Q: Start with the two chains. The target is a ParB/Sulfiredoxin domain-containing protein from a tailed bacteriophage.
Target sequence: MTTENKPWVAGYDVSGKPVMASNPIAAEELRASGVIVYDKDPKIKLAQVNSDESKRSRRKPYQPVRFADHTPLEGYYNDGHGNLYSVARLVDMCKDLEPFDAPLQAFDLSAPIWSDYSTFDLAFHIKAVNDADLSYPIILDWNGSIADGRHRLIKALVLGHSTIKCVRMYWKPEADKQI
The binder is a 69-residue minibinder.
Starting binder: SMSEEMADLLIRFFKSQGISESLIVIALLLYVMAEKTPDPYERYQQMTPEELRVELREKIREAQRRERQ

Co-folded model of the target and the binder:
Amino acid sequence: MTTENKPWVAGYDVSGKPVMASNPIAAEELRASGVIVYDKDPKIKLAQVNSDESKRSRRKPYQPVRFADHTPLEGYYNDGHGNLYSVARLVDMCKDLEPFDAPLQAFDLSAPIWSDYSTFDLAFHIKAVNDADLSYPIILDWNGSIADGRHRLIKALVLGHSTIKCVRMYWKPEADKQI
Amino acid sequence: SMSEEMADLLIRFFKSQGISESLIVIALLLYVMAEKTPDPYERYQQMTPEELRVELREKIREAQRRERQ
């Protein structure tokens, strides 16, 4: 049962972001205008189905939800200036730094940590926070921005900790890639 | 595996980030149920946040019971 006054995810836009609607008429207008492009989160991996040939069947085949394989060590830190740094390289560079405890108040958590929230992206972040291991220090860059460990920071916050273990690069390493 | 307490804390955190409760609980359900049942996504999209919370708690409890064996 859907109430008309409570918004729900009616679909996804061209970028894969959820589009909320509060009633079926609004949802249909969003589909007609092209704001809603996908009926399901396009980042959820599904078994290949030939939808063009199965158009006359309105029934969707069963598709189990799967998470894409993604590890932090395969990612890049973006410093906001077009420089990308391999997280694996940053972890290796920082492995011998002396950790320190920083108060959680030192981090601005009033703003959204991520700008794009598909349903699958959020499920991945939930998994990553739940699995995070707080024994590993988060990595701060030369400006004090978080280069690695956002999920650990969220875990520390939600568990009610007052501090988090950190290391900080007091130098700026050479970028691995520029965009 | 996720506890009910952690799920509640994550709901509060992501709500503070401006994310709708329905989206958060659907994402939690997808995480808890991954690869276990027929695709429930269409059904979840038509549920209220209150109904989604009930469903989430049931699925967490089911998962915990299976792990205790």
How does it sit?

A: Its first two helices lie against the target's helical surface, around Thr119 to Asp131 and Ile154 to Leu159, with the loop through Trp114 and Tyr117 at one edge. On binder helix 1, Met6, Leu10, Phe13 and Phe14 face the target; on helix 2, Leu23, Ile24, Ala27, Leu28 and Tyr31 do. Most of this is greasy contact, but binder Tyr31 also hydrogen-bonds to target Asn130, and the Gln17 side chain bonds to the backbone of target Leu109 and Ile113. Structures and outcomes alike are computed, not measured: each effect comes from comparing how a structure prediction model rates the interfaces. Whether any version really binds is unknown.

Q: Binder Leu10, on helix 1, rests on target Val129, and Ala34, in the loop after helix 2, touches target Phe67. Does L10F + A34G strengthen or weaken the complex with the target?

A: It is predicted to strengthen it, so this variant becomes the working design. Phe10 now reaches target Ile126, Val129, Asn130 and Val158, while Gly34 has no lasting contact. The binder also shifts, bringing Ile26 onto Thr119 but costing Gln17 its bond to Leu109. The larger aromatic side chain probably helps by covering more greasy surface, though the two mutations are not separated.

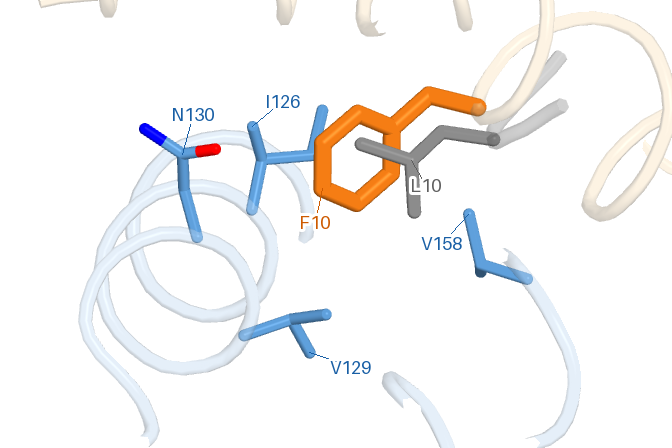
Close-up of L10F, with the old side chain gray, the new one orange and target residues Ile126, Val129, Asn130 and Val158 blue. Each close-up shows one of several predicted models, with close polar atoms joined by dashes; only those that persist from model to model count as bonds in the text.

Q: Leu9, beside it, only grazes target Val158 and Leu159. Is the L9I + F10D variant predicted to bind the target more strongly?

A: No, it is predicted to bind far more weakly, and the working design stays. The model no longer places the binder with confidence, so there are no new contacts to read. A likely reason is that Asp10 puts a negative charge where Phe10 met mostly greasy residues; the part played by L9I is unknown.

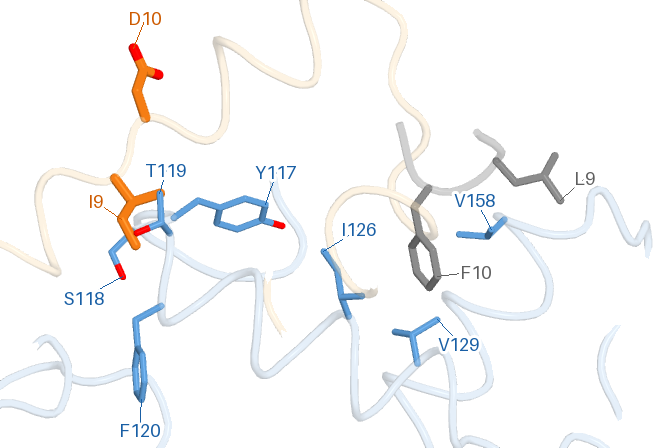
Close-up of F10D and L9I laid onto the earlier design's pose, near target Ile126, Val129 and Val158.

Q: Take Phe10 again, plus Ala27, which sits on helix 2 against target Leu122 and Ala123, and Glu42 on helix 3, which touches nothing steadily. Will F10M + A27L + E42K let the binder engage the target more strongly?

A: No, far less strongly, by prediction. Confidence in the binding pose is lost again, and the variant is dropped. Met10 is greasy but not aromatic, and Leu27 is bulkier than the alanine it replaces; either could be at fault, and the contacts can't say which.

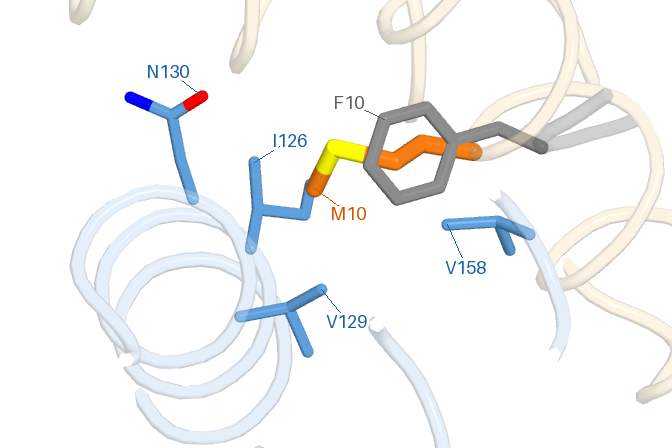
Close-up of F10M, with target Ile126, Val129, Asn130 and Val158.

Q: Phe14, one helical turn after Phe10, lies against target Trp114, Leu122 and Ile126. Glu35, in the loop, just grazes Phe67. Does F10Y + F14S + E35Q strengthen or weaken the complex?

A: It is predicted to weaken it greatly, with no dependable placement for the binder. The working design is unchanged. Ser14 is small and polar where Phe14 filled greasy space, which may explain much of the loss, but Tyr10 and Gln35 came along too.

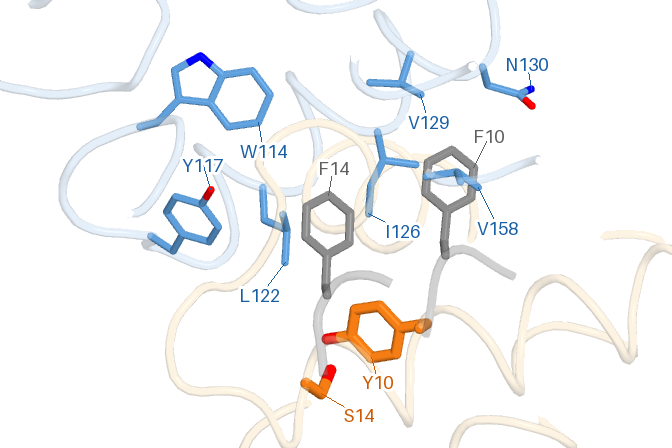
Close-up of F10Y and F14S laid onto the earlier design's pose, with target residues including Trp114, Leu122, Ile126 and Val129.

Q: On helix 2, Leu28 meets target Ile126, and Tyr31 meets Ile126 and Lys127 while hydrogen-bonding to Asn130. Pro38, in the next loop, has no steady contact. Is the L28F + Y31F + P38I variant predicted to bind more strongly?

A: No, it appears to bind far more weakly, so it is not kept. Here the pose can be read: Phe28 still meets Ile126, Phe31 covers Ile126, Lys127 and Asn130, and Ile38 gains Phe120. Yet the side-chain bond to Asn130 is gone, since phenylalanine has no hydroxyl, and Phe10 loses Ile126 and Asn130. The missing bond may contribute, but three mutations share the result.

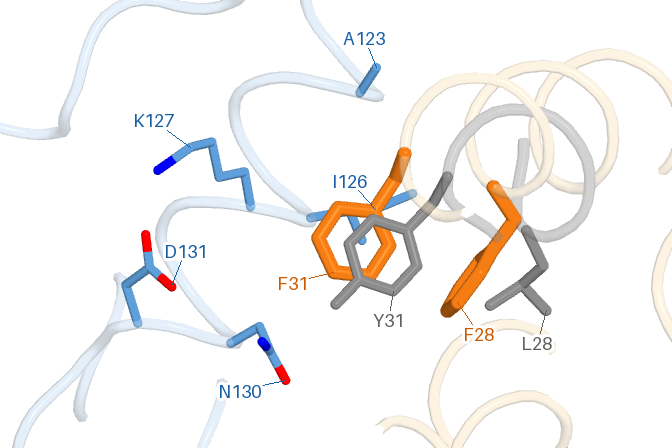
Close-up of Y31F and L28F, with target Ala123, Ile126, Lys127, Asn130 and Asp131.

Q: Phe13, on helix 1, packs against target Ile154, Leu157 and Val158. Will F13M + F14V + L28P let the binder engage the target more strongly?

A: No, far less strongly, the model predicts, and it gives no trustworthy pose. The working design stands. Proline tends to disrupt helices, so Pro28 is a plausible culprit, but two aromatic rings vanish as well and the blame can't be divided.

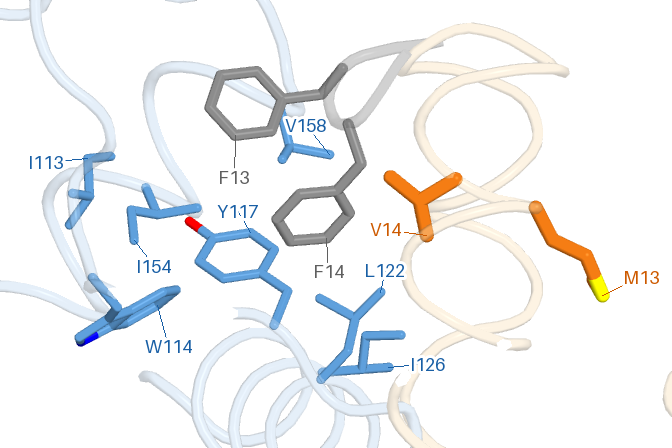
Close-up of F14V and F13M laid onto the earlier design's pose, with target residues including Trp114, Leu122, Ile126, Ile154 and Val158.

Q: Does F14V + E42D, with Phe13 and Leu28 left alone, strengthen or weaken the complex?

A: It is predicted to weaken it greatly, and it is set aside. Val14 only grazes Leu122, the binder shifts, Met6 loses Leu159 and Phe10 loses Asn130. Residue 42 touches nothing steadily before or after, so the shrunken side chain at 14 is the likelier cause, probably because valine is too small to fill the space.

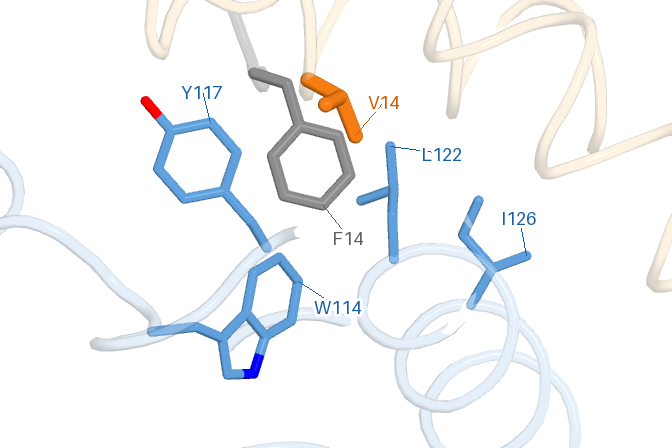
Close-up of F14V, with target Trp114, Tyr117, Leu122 and Ile126.

Q: Leu23, at the start of helix 2, rests on target Thr119, and Glu35 still only grazes Phe67. Is the L23K + E35L variant predicted to bind more strongly?

A: Yes, it appears to bind more strongly, and it becomes the working design. The Lys23 side chain hydrogen-bonds to the backbone of target Tyr117 while still touching Thr119. Leu35 settles on Ala123, Phe124 and Lys127. A polar bond at one place and greasy cover at the other may both help, but they were not tested apart.

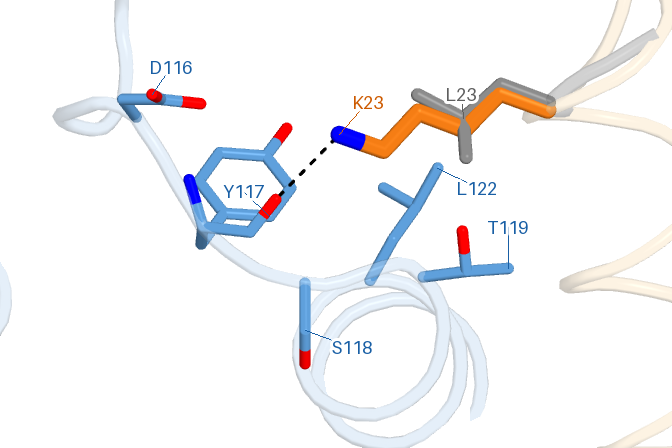
Close-up of L23K, the old binder laid onto the new pose, with target residues including Tyr117, Ser118 and Thr119.

Q: Will L28I + L35E + Y41E let the binder engage the target more strongly? Leu28 meets Ile126, Leu35 has the contacts just described, and Tyr41, on helix 3, grazes Thr119.

A: No, about as strongly, by prediction, so the working design is retained. Ile28 keeps Ile126, but Glu35 and Glu41 touch nothing steadily. Gln17 and Ile19 gain Trp114, while Phe13 loses Ile113 and Ile154. These gains may offset the losses, so Leu35's contacts look useful rather than essential.

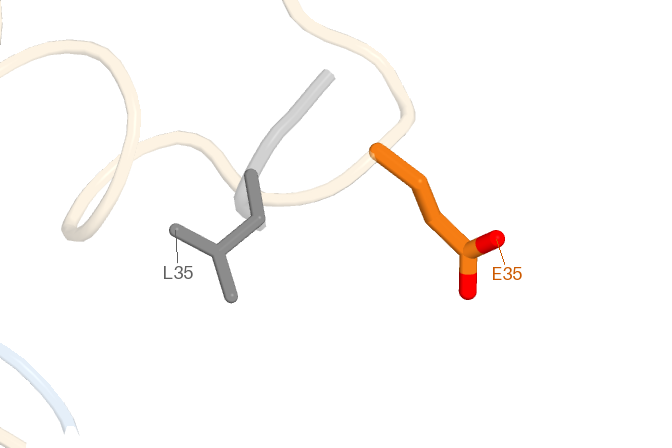
Close-up of L35E, the old binder laid onto the new pose, with no target residue near enough to be drawn.

Q: Does F10L + K36L strengthen or weaken the complex? Phe10 still spans Ile126, Val129, Asn130 and Val158; Lys36, in the loop, grazes Phe120.

A: It is predicted to weaken it, and it is not carried forward. Leu10 keeps Val129 and Val158 but loses Ile126 and Asn130, and Leu36 makes no steady contact. The smaller side chain at 10 probably covers too little, though K36L and a shifted pose cloud the picture.

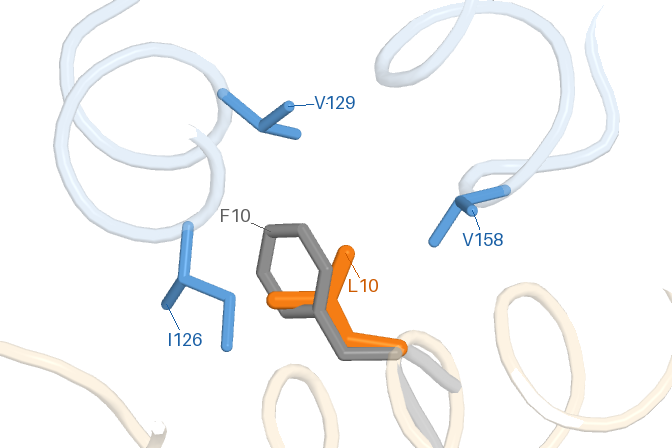
Close-up of F10L, the old binder laid onto the new pose, with target Ile126, Val129 and Val158.

Q: Ile19, in the loop between the first two helices, rests on target Tyr117. Is the F14D + I19T + L28P variant predicted to bind more strongly?

A: No, it appears to bind far more weakly, with no pose to rely on. The working design remains. Asp14 would place a charge against Trp114, Leu122 and Ile126, a poor match for greasy surroundings, but Pro28 could do serious harm by itself.

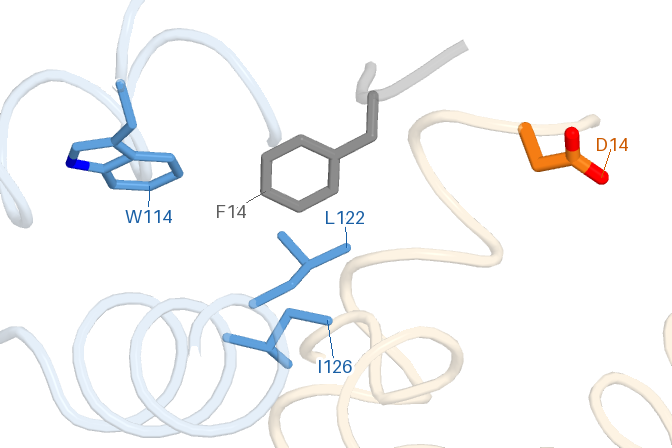
Close-up of F14D laid onto the earlier design's pose, with target Trp114, Leu122 and Ile126.

Q: Phe13 now touches Ile113 as well as Ile154, Leu157 and Val158. Gln17 grazes Ile113, and Ala27 sits on Leu122 and Ala123. Will F13I + Q17S + A27Y let the binder engage the target more strongly?

A: No, far less strongly, the prediction says, and the binder's placement becomes uncertain. Nothing is carried forward. Tyr27 is much larger than alanine and may not fit so close to the target, but the other two mutations also shrink side chains at the interface.

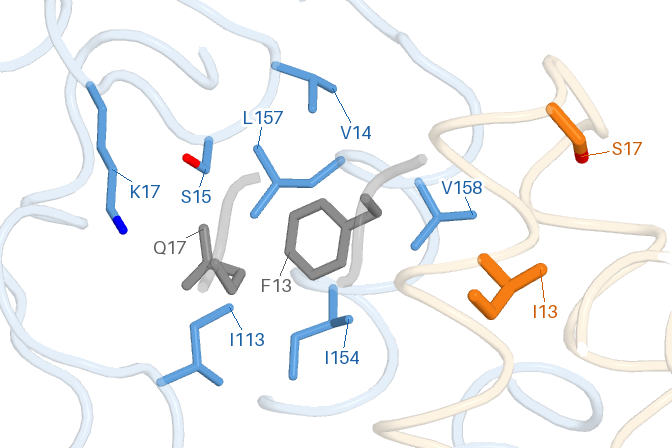
Close-up of F13I and Q17S laid onto the earlier design's pose, with target residues including Ile113, Ile154, Leu157 and Val158.

Q: Does M6F + R12Y + Y31W strengthen or weaken the complex? Met6 meets target Leu159, Arg12 touches nothing steadily, and Tyr31 has its bond to Asn130.

A: It is predicted to weaken it greatly, so the working design holds. Phe6 keeps Leu159 and Tyr12 stays without contact. Trp31 covers Ile126, Lys127 and Asn130 but no longer hydrogen-bonds to Asn130, and Ser1 loses its backbone bond there too. As with Y31F, losing the tyrosine's bond may matter, but again it is not isolated.

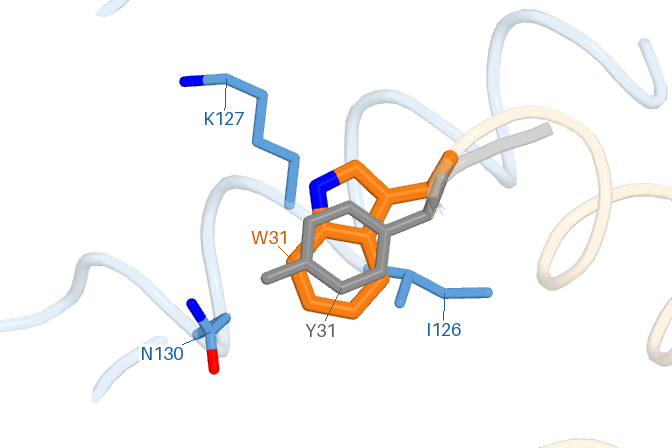
Close-up of Y31W, the old binder laid onto the new pose, with target Ile126, Lys127 and Asn130.

Q: Ser1 bonds to Asn130 through its own backbone, Ile26 sits on Thr119, and Lys36 grazes Phe120. Is the S1A + I26G + K36E variant predicted to bind more strongly?

A: No, it appears to bind more weakly, and it is discarded. Ala1 keeps the backbone bond, as expected when only a side chain changes. Gly26 barely reaches Thr119, Glu36 grazes Pro64, and Leu35 loses Lys127. Removing the side chain at 26 is a reasonable suspect, not a proven one.

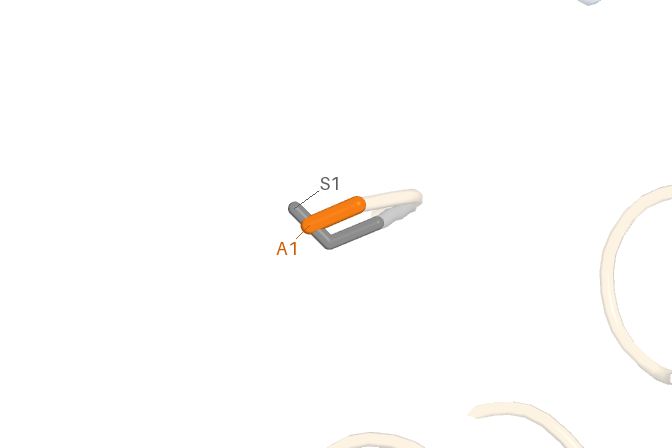
Close-up of S1A, the old binder laid onto the new pose, with no target residue near enough to be drawn.

Q: Will L9M + F14Y + L30Y let the binder engage the target more strongly? Leu9 grazes Val158 and Leu159, Phe14 packs on Trp114, Leu122 and Ile126, and Leu30, on helix 2, covers Thr119, Phe120 and Ala123.

A: Yes, more strongly, by prediction, and this is the new working design. Met9 rests on Leu159. Tyr14 keeps Trp114 and Ile126 and adds both contact and a hydrogen bond with His125. Tyr30 keeps Thr119 and Phe120, and Ile19 gains Trp114 and Leu122. Tyr14 probably helps by keeping an aromatic ring while adding a polar group, though the three mutations share the gain.

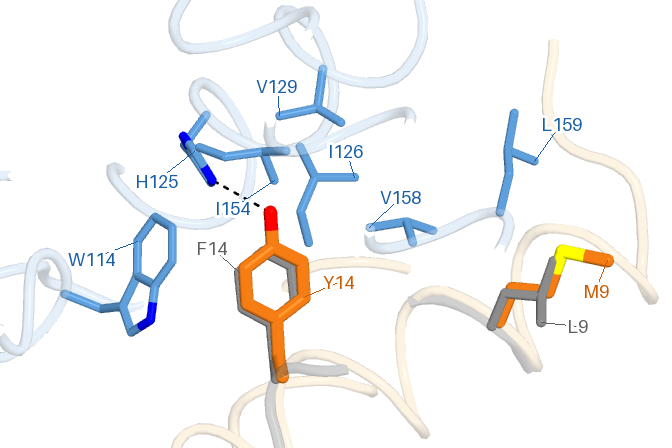
Close-up of F14Y and L9M, with target residues including Trp114, His125, Ile126 and Leu159.

Q: Does Y30L + K36L, which returns position 30 to leucine, strengthen or weaken the complex? Tyr30 touches Thr119 and Phe120; Lys36 now has no steady contact.

A: It is predicted to weaken it, so Tyr30 stays. Leu30 actually regains Ala123 beside Thr119 and Phe120, and Tyr41 gains Phe120. The contacts therefore don't explain the loss.

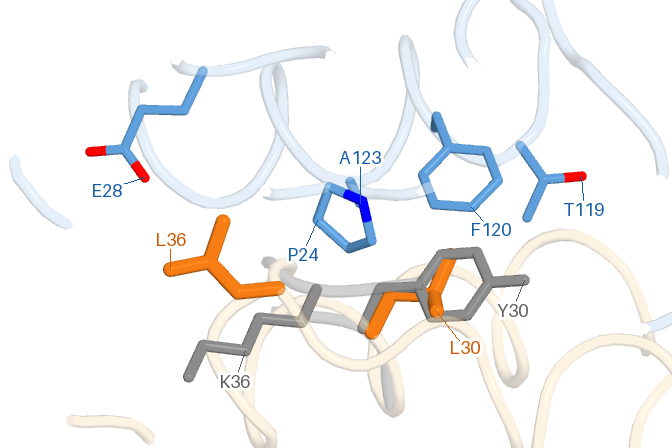
Close-up of Y30L and K36L, the old binder laid onto the new pose, with target residues including Thr119, Phe120 and Ala123.

Q: Is the Q17H + I26L + Y30F variant predicted to bind more strongly? Gln17 packs on Trp114, Ile26 on Thr119, and Tyr30 on Thr119 and Phe120.

A: No, it appears comparable, and the working design is kept. His17 still meets Trp114, Leu26 only grazes Thr119, and Phe30 covers Phe120 and Ala123. Phe30 keeps the ring without the hydroxyl, so that hydroxyl is probably not critical.

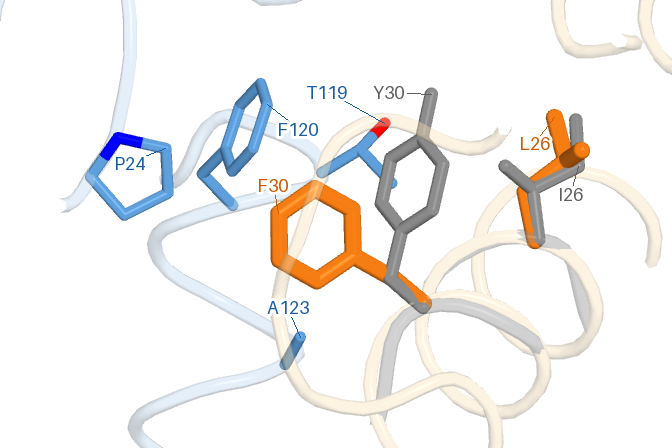
Close-up of Y30F and I26L, the old binder laid onto the new pose, with target Pro24, Thr119, Phe120 and Ala123.

Q: Which design is best overall?

A: The L9M + F14Y + L30Y variant, which also carries L10F, A34G, L23K and E35L. It is predicted to bind far more strongly than the starting design, with a confident interface.
Final binder: SMSEEMADMFIRFYKSQGISESKIVIALLYYVMGLKTPDPYERYQQMTPEELRVELREKIREAQRRERQ

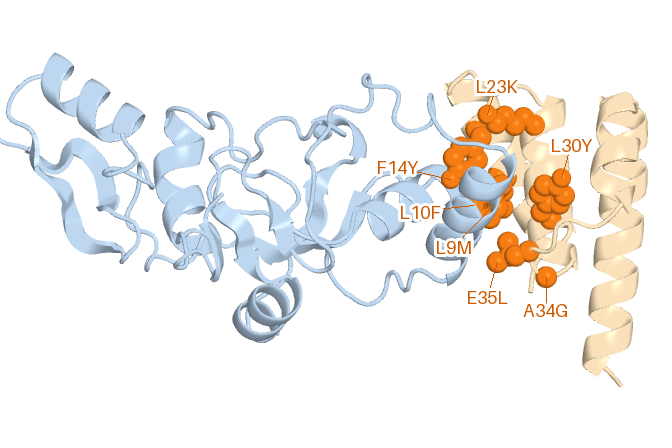
The whole final complex, target pale blue and binder pale orange, with side chains that differ from the start as orange spheres.

Q: What does this target want from a binder?

A: The predictions favor a greasy, largely aromatic face on helix 1. Phenylalanine at 10 suits Ile126, Val129 and Val158; every variant replacing it, with Asp, Met, Tyr or Leu, fares worse, always alongside other mutations. Position 14 favors a large aromatic: Phe works, Tyr can add a bond to His125, and variants with Val, Ser or Asp do badly. Phe13 is best kept, though its replacements were never tested alone.

On helix 2, keep Ala27 small and avoid proline at 28, where isoleucine appears tolerable. Tyr31 seems worth keeping for its bond to Asn130, since the Phe and Trp variants both lose that bond and fare far worse. Lys23 offers a bond to the backbone of Tyr117, and an aromatic at 30 looks safe. Leucine at 35 adds greasy contact but seems dispensable. Above all, avoid putting charge or small polar groups against the greasy surface facing positions 10 and 14, and treat lessons from combined mutations as provisional.